# Designing a minibinder for a HAMP domain-containing sensor histidine kinase

The target is a HAMP domain-containing sensor histidine kinase from Eubacteriales.

Target sequence: MVLEMLDLSRLEAGKVKLSRDEFSLADLTKAIFEKLQMAAEAKELQISYEFPEQSTIVADENRIAQVVENFATNAVKYTPAGGSVTVRIQNNRGKTTFSIENDSDPLSDEALAKVWDTFYRVDESRSGGGTGLGLAIAKNIVELHGGKCSVRNTKTGVEFGFSL

Starting binder: SREHMTEEEREDFALLLNLGERLFRQRHYEQLGRLLDYMEREYTVIDPDLKRRFRALRRAYERRMQ

The predicted pose of the binder on its target:
Amino acid sequence: MVLEMLDLSRLEAGKVKLSRDEFSLADLTKAIFEKLQMAAEAKELQISYEFPEQSTIVADENRIAQVVENFATNAVKYTPAGGSVTVRIQNNRGKTTFSIENDSDPLSDEALAKVWDTFYRVDESRSGGGTGLGLAIAKNIVELHGGKCSVRNTKTGVEFGFSL
Amino acid sequence: SREHMTEEEREDFALLLNLGERLFRQRHYEQLGRLLDYMEREYTVIDPDLKRRFRALRRAYERRMQ
């Protein structure tokens, strides 16, 4: 928690310099979900990948890994047992869009408006859940890259994403 | 044995103080307590101006906990 606080403070203050290189967003994403495999298997989650043949982007790989990991851990945490998680990458005219959609109850209008806020927690009933910093950190990293984060309710759940 | 913080240490410590003051205003006392303990443990050398701010924030926090 405190290390995340320092990281967020540095991001908000503009003290972070990005180290941009080429990397495969799909490969990065699969590596992150491999780290979550035991948690996903324990819940019998159905994880699908919709990736283009080419997913190379120019960005700070370590920082984008933080973003993807924050979205992925939320998806694994909030998807009910046996539920589905769909990970999508799309490339449109030099704009890359990444999203994770998971089965869940819809977010309230308040949650949709506040989920990116520092210390906001979607599930306030669980004390061991998150620190409420991960999505704020993700938003700052994406915006530092000149991108935009998104959240929306879907027919079956919730989708978190970013575009670069 | 060193007597002064590096410039980077000063900048980070000041950012943590700013965050701590925000946490205090927002009444996030559990998070503030953890932050203050971290700062005291990790920064054995603190320049006098920042140390005065830290002590003031620590005292304000302790008054709210008592």

Every structure and outcome here comes from a prediction model, with no binding measured.

## Helix 1 and its neighbors

On helix 1, the binder's Arg22 forms a salt bridge with the target's Glu12. Does changing Arg22 to Lys make a weaker or stronger partner? Apparently neither, in the prediction. Lysine keeps the charge but makes no steady contact, so the bridge seems dispensable here. The starting design remains the current lead.

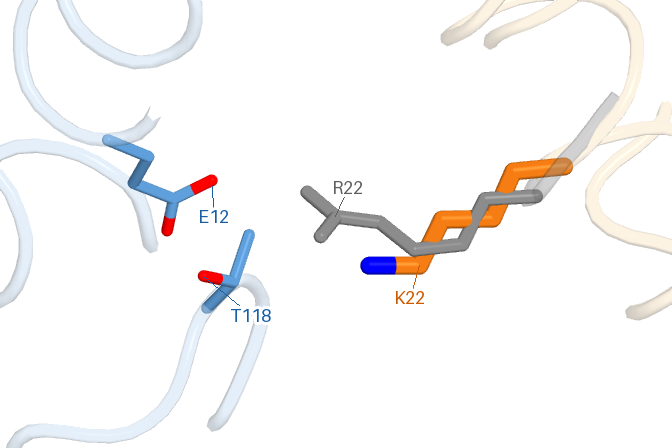
Arg22 to Lys near the target's Glu12 and Thr118, with the old side chain gray, the new one orange and target residues blue. Each close-up shows one of several predicted models, with close polar atoms joined by dashes; only those that persist from model to model count as bonds in the text.

The binder's Asp12 touches the target's Leu6 and pairs with its Arg10, while on helix 2, Arg34, Leu35 and Tyr38 lie near the target's Met1, Val2 and Met5. What should we expect from Asp12 to Lys, Arg34 to Met, Leu35 to Tyr and Tyr38 to Trp together? Probably diminished binding. The model finds no reliable placement. Lysine may repel the target's Arg10, though any of the four could be responsible.

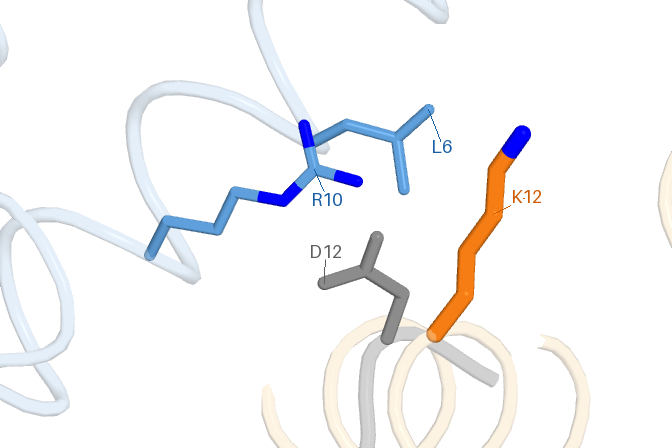
Asp12 to Lys beside the target's Leu6 and Arg10.

Binder Leu15 rests against the target's Ser9 and Arg10, and Leu35 grazes its Val2 and Met5. Should Leu15 to Trp with Leu35 to Tyr bind worse than the current lead? Yes, it is predicted to. The docking becomes uncertain, perhaps because one or both rings are too bulky.

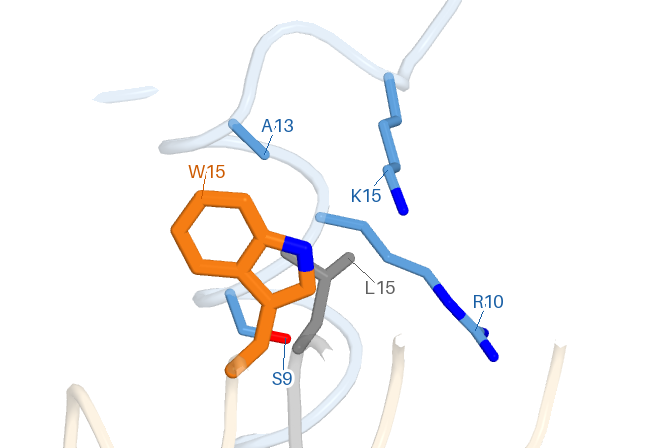
Leu15 to Trp among the target's Ser9, Arg10, Ala13 and Lys15.

The binder's Arg22 pairs with target Glu12, and its loop residue His28 touches target Phe119. With Arg22 to Asn and His28 to Tyr, would binding stay the same? Yes, roughly, in the model. The bridge goes and tyrosine keeps the Phe119 contact. Possibly compensating, binder Glu11 pairs with target Lys15 and binder Tyr38 reaches target Leu3. Neither substitution is kept.

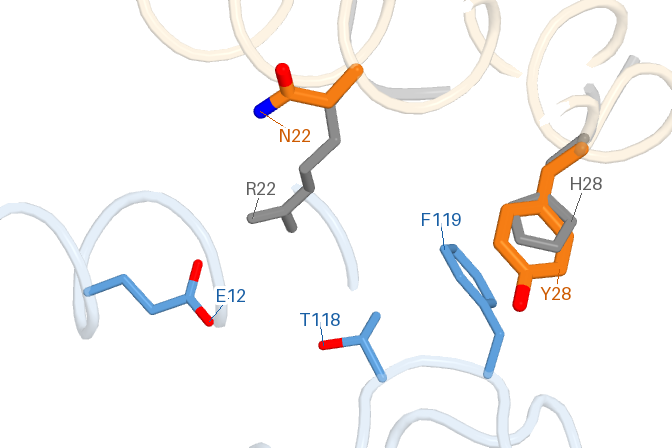
His28 to Tyr and Arg22 to Asn near the target's Glu12, Thr118 and Phe119.

Binder Leu23 also lies against the target's Phe119. Is the Leu23 to Tyr variant a weaker or stronger partner? Weaker, the prediction suggests. No clear binding mode emerges, and there may be too little room for a second ring here.

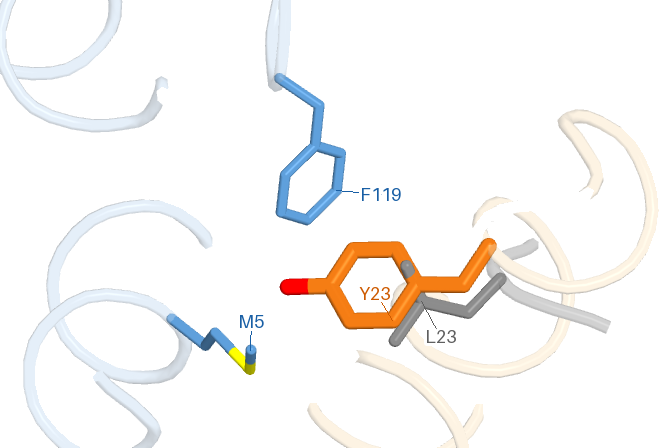
Leu23 to Tyr beside the target's Met5 and Phe119.

Binder Leu16 touches target Leu6, Arg22 pairs with target Glu12, and Gln31 and Arg34 meet target Met1, with Gln31 also reaching Met5. What is expected of Leu16 to Arg, Arg22 to Phe, Gln31 to Trp and Arg34 to Lys? Probably reduced binding, with no settled arrangement. A charge against the target's greasy Leu6 is one suspect among several.

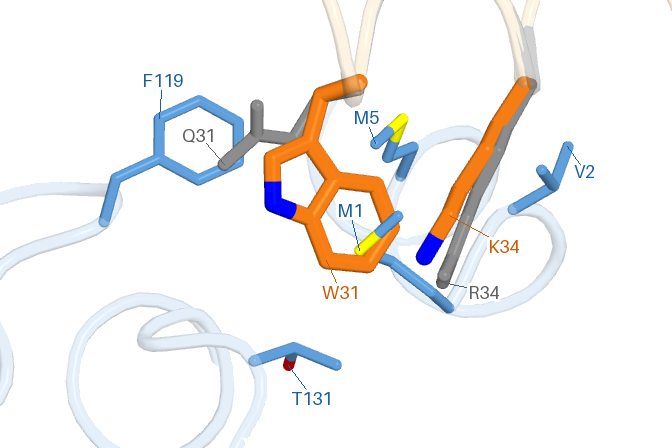
Gln31 to Trp and Arg34 to Lys, overlaid on the earlier pose near the target's Met1, Val2 and Met5.

Back at the binder's bridge to target Glu12, should Arg22 to His alone bind worse? Yes, according to the model, which cannot place it with confidence. Lysine and asparagine also lost the bridge without this penalty, so the contacts do not explain the result.

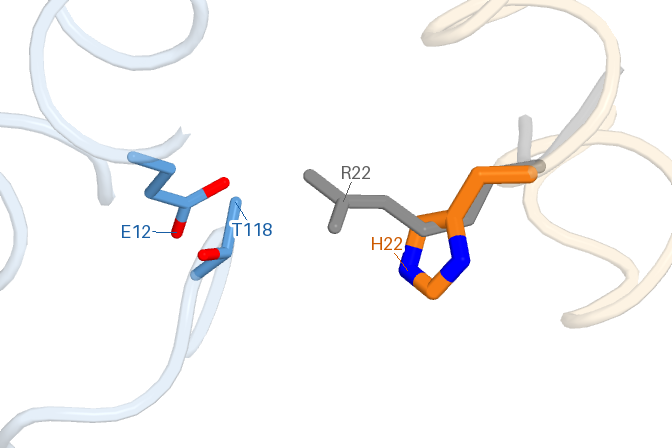
Arg22 to His near the target's Glu12 and Thr118.

Binder Asp12 meets the target's Leu6 and Arg10. If Asp12 to Leu were the only difference, would binding hold steady? No, it is predicted to fall, and the placement becomes doubtful. Leucine could suit the target's Leu6 but cannot pair with Arg10, suggesting that the negative charge matters.

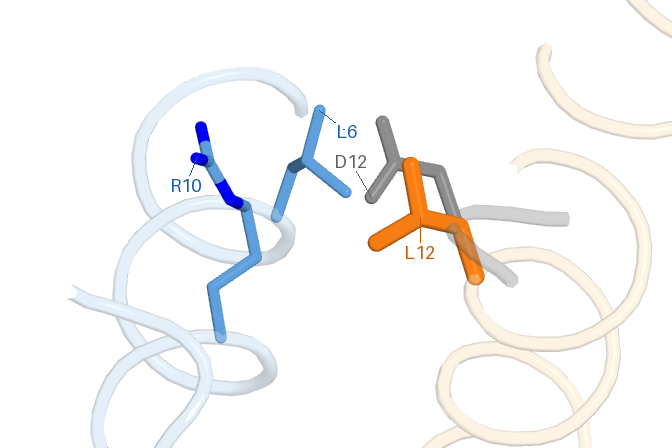
Asp12 to Leu beside the target's Leu6 and Arg10.

## Around the target's Met5 and Phe119

Binder Leu23 touches target Phe119, and Gln31, early in helix 2, touches target Met1 and Met5. Do Leu23 to Ala and Gln31 to Pro make a weaker or stronger partner? Stronger, the model indicates, and this becomes the current lead. Both new residues contact Phe119, while binder Glu8 pairs with target Arg10 and binder Leu16 reaches target Met5. Compact side chains may let the target's ring settle closer, though neither substitution can be credited alone.

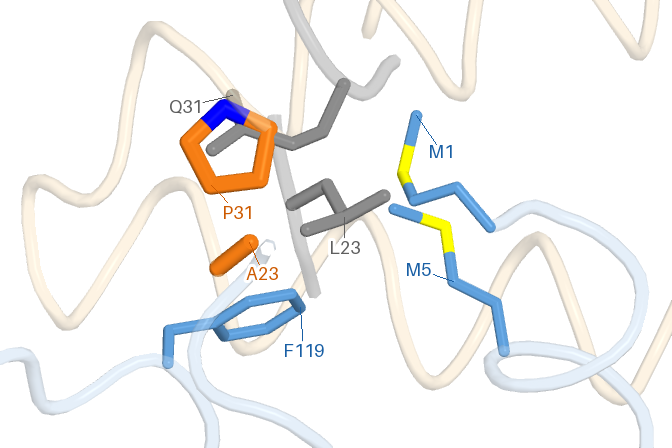
Gln31 to Pro and Leu23 to Ala near the target's Met1, Met5 and Phe119.

Binder Leu16 now touches the target's Met5 and Leu6. What is the expected outcome of Leu16 to Ile? Probably diminished binding. Isoleucine keeps Leu6 but loses Met5, and binder Glu8 no longer pairs with target Arg10. Branching closer to the backbone may fit this surface less well.

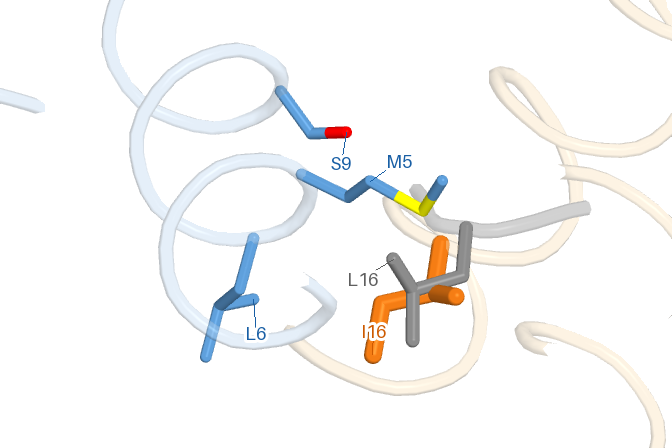
Leu16 to Ile near the target's Met5, Leu6 and Ser9.

Binder Leu19 sits against the target's Met5 and Phe119. Should Leu19 to Phe bind worse than the current lead? No, it is predicted to bind better, and it takes over as the current lead. The ring keeps those contacts and adds the target's Leu8 and Thr118, apparently filling a largely hydrophobic space between the target's helix and loop.

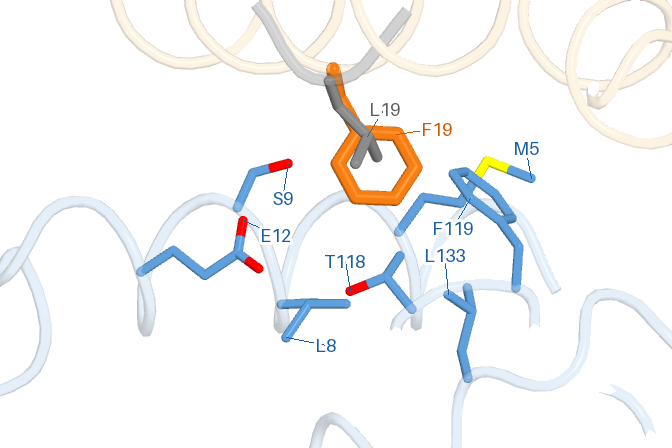
Leu19 to Phe among the target's Met5, Leu8, Thr118, Phe119 and Leu133.

Binder Asp12 and Arg22 pair with target Arg10 and Glu12, Leu15 touches target Ser9 and Arg10, and Pro31 meets target Phe119. Would binding be unchanged after Asp12 to Thr, Leu15 to Phe, Arg22 to His and Pro31 to Gln? No, a steep drop is predicted, with no dependable docking. Histidine at 22 and loss of Asp12 each hurt earlier, so both may contribute.

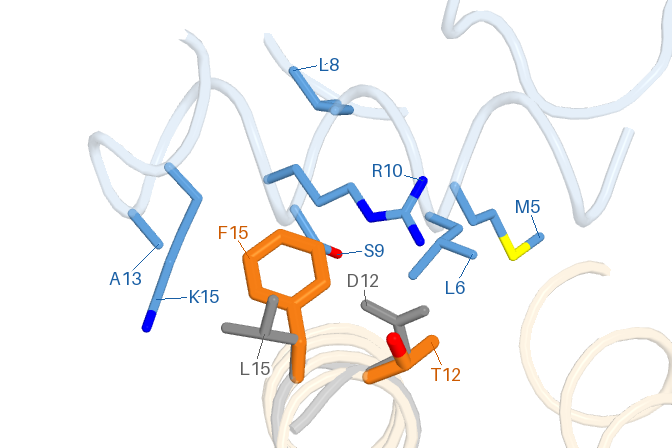
Leu15 to Phe and Asp12 to Thr, overlaid on the earlier pose near the target's Leu6, Ser9 and Arg10.

Binder Asp12 and Arg22 hold those same bridges, Phe19 nestles by target Met5 and Phe119, and Tyr38 touches target Val2. Is a variant with Asp12 to Gln, Phe19 to Tyr, Arg22 to Gln and Tyr38 to Phe weaker or stronger? Much weaker, by prediction, and its position is unresolved. Removing both charges while adding a hydroxyl to a greasy site could explain it.

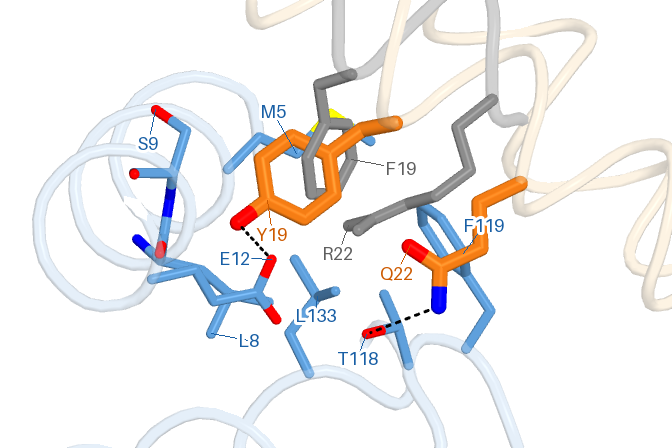
Phe19 to Tyr and Arg22 to Gln near the target's Met5, Glu12, Thr118 and Phe119.

Binder Leu15, Leu16 and Phe19 cover the target's helix from Met5 to Arg10, while Glu30 has no lasting contact. What should follow from Leu15 to Arg, Leu16 to Phe, Phe19 to Gln and Glu30 to Gln? Probably much poorer binding. No convincing complex forms, plausibly because polar side chains break up the binder's hydrophobic face.

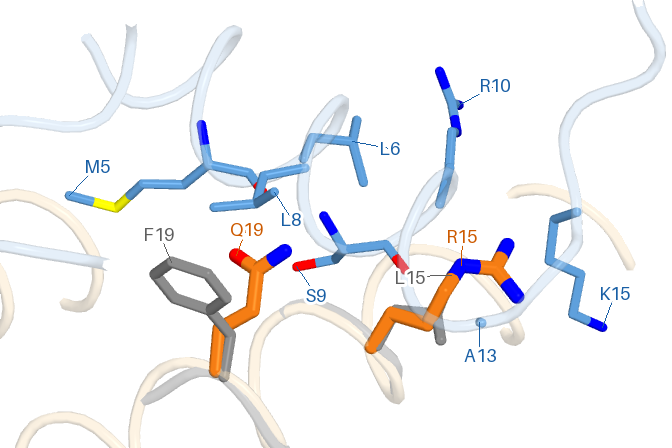
Phe19 to Gln and Leu15 to Arg, overlaid on the earlier pose near the target's Met5, Leu8, Ser9 and Arg10.

## Helix 2 and the turn leading into it

Binder Tyr38 leans on the target's Val2. Should Tyr38 to Met bind worse? Yes, the model expects so. Methionine still touches Val2, so the contacts offer no clear explanation, though a flat ring may cover it better.

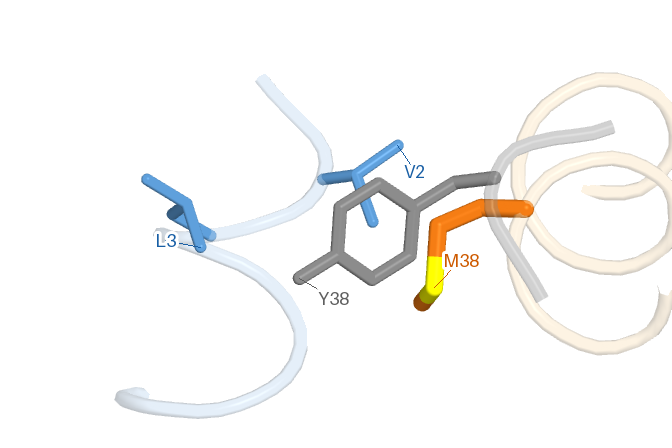
Tyr38 to Met beside the target's Val2 and Leu3.

Binder His28 touches target Phe119, while Gln26 on helix 1 and Arg53 and Glu62 on helix 3 make no steady target contact. Would Gln26 to Arg, His28 to Ser, Arg53 to Gln and Glu62 to Asp leave binding the same? No, it is predicted to increase, and all four enter the current lead.

Arg26 forms a salt bridge with target Asp117 and joins Ser28 and Arg22 against target Phe119. Binder Leu15 gains target Leu6, although Phe19 loses target Leu8 and Pro31 leaves Phe119. The helix 3 residues still make no steady contact. The new bridge is a plausible cause, but it is not tested alone.

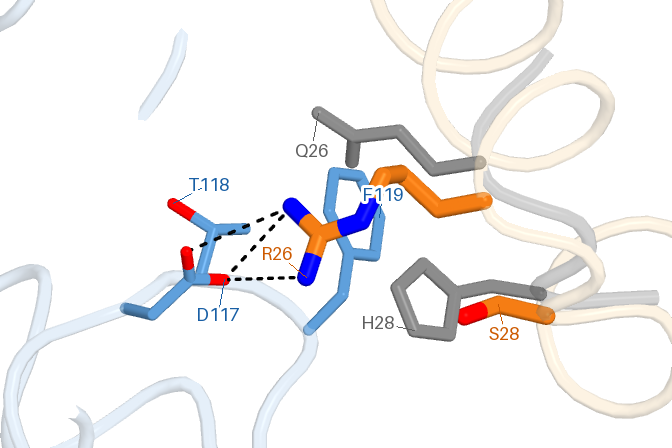
His28 to Ser and Gln26 to Arg beside the target's Asp117, Thr118 and Phe119.

Binder Arg26 now engages target Asp117 and Phe119, Glu30 has no steady partner, Arg34 brushes target Val2, and Tyr38 rests on it. Do Arg26 to Leu, Glu30 to Gln, Arg34 to Glu and Tyr38 to Lys weaken or strengthen binding? They weaken it sharply, in the prediction. Leu26 cannot pair with Asp117 and only skims Phe119. Lys38 keeps Val2 and binder Arg22 gains a hydrogen bond to target Thr118, but binder Leu15 leaves target Ser9 and Arg10, suggesting a shifted interface.

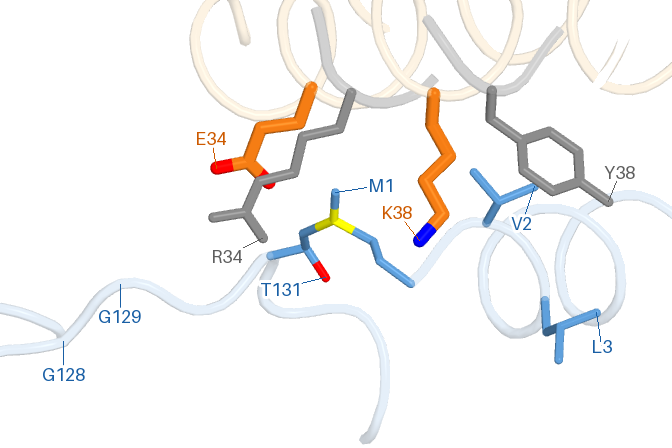
Tyr38 to Lys and Arg34 to Glu near the target's Met1, Val2 and Thr131.

Binder Arg22 and Arg26 pair with target Glu12 and Asp117 and both touch Phe119, while Arg34 and Tyr38 lie by target Val2. What is expected from Arg22 to Leu, Arg26 to Lys, Arg34 to Gln and Tyr38 to Glu? Probably far weaker binding. Gln34 and Glu38 reach target Met1, and Glu38 hydrogen-bonds to the backbone of Val2. However, both bridges vanish, with Lys26 only grazing target Thr118, and that loss likely outweighs the gains.

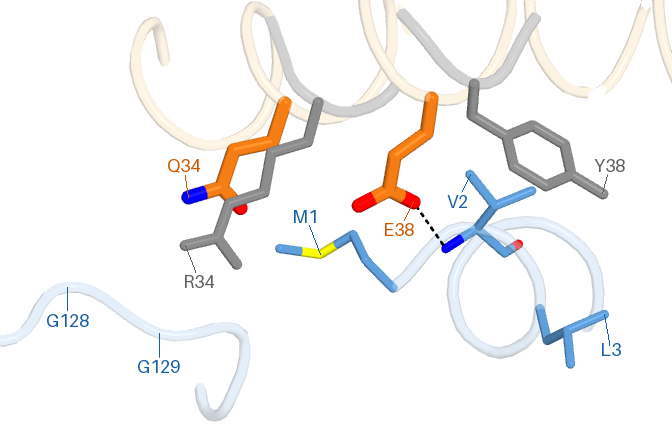
Tyr38 to Glu and Arg34 to Gln near the target's Met1, Val2 and Leu3.

Binder Phe19 contacts the target's Met5, Thr118, Phe119 and Leu133, and Leu35 contacts its Val2 and Met5. Should Phe19 to Tyr with Leu35 to Ala bind worse? Yes, that is the prediction. Tyr19 loses Thr118 and Leu133, and Ala35 hardly reaches Met5. An awkward hydroxyl, a gap left by alanine, or both may be responsible.

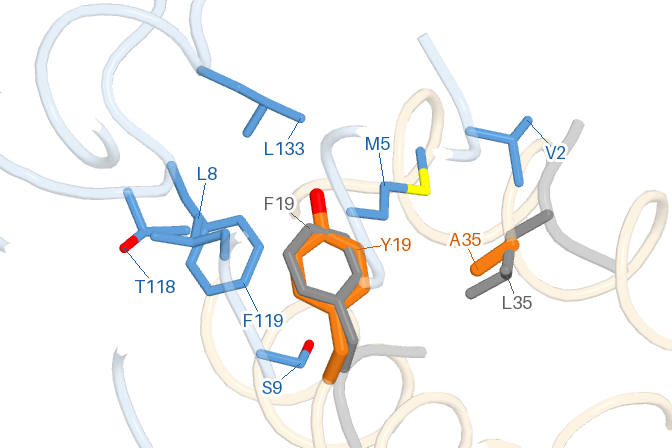
Phe19 to Tyr and Leu35 to Ala near the target's Val2, Met5, Thr118, Phe119 and Leu133.

## What the target wants from a binder

The best design carries Leu19 to Phe, Leu23 to Ala, Gln26 to Arg, His28 to Ser, Gln31 to Pro, Arg53 to Gln and Glu62 to Asp. It is predicted to bind far better than the start, with a confidently modelled interface.

Final binder: SREHMTEEEREDFALLLNFGERAFRRRSYEPLGRLLDYMEREYTVIDPDLKRQFRALRRAYDRRMQ

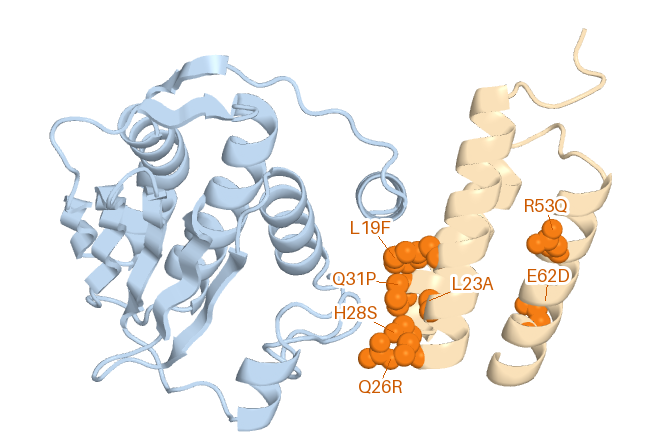
The final complex, with the target pale blue, the binder pale orange and side chains that differ from the start as orange spheres.

The predictions favor a hydrophobic face on helix 1, with leucines at binder positions 15 and 16 against the target's helix around Leu6, and Phe19 among the target's Met5, Thr118, Phe119 and Leu133. Around the target's Phe119, they favor compact Ala23, Ser28 and nearby Pro31, though these only arrived in combinations. On helix 2, Leu35 and aromatic Tyr38 cover the target's Val2.

Complementary charges flank this face: binder Asp12 for target Arg10, Arg26 for target Asp117, and Arg22 for target Glu12, although that last bridge seemed dispensable early on.

The predictions argue against leucine at binder position 12, isoleucine at 16, histidine at 22, tyrosine at 23 and methionine at 38. On the less direct evidence of combined substitutions, also avoid bulky rings at 15, polar groups at 19 and giving up Arg26.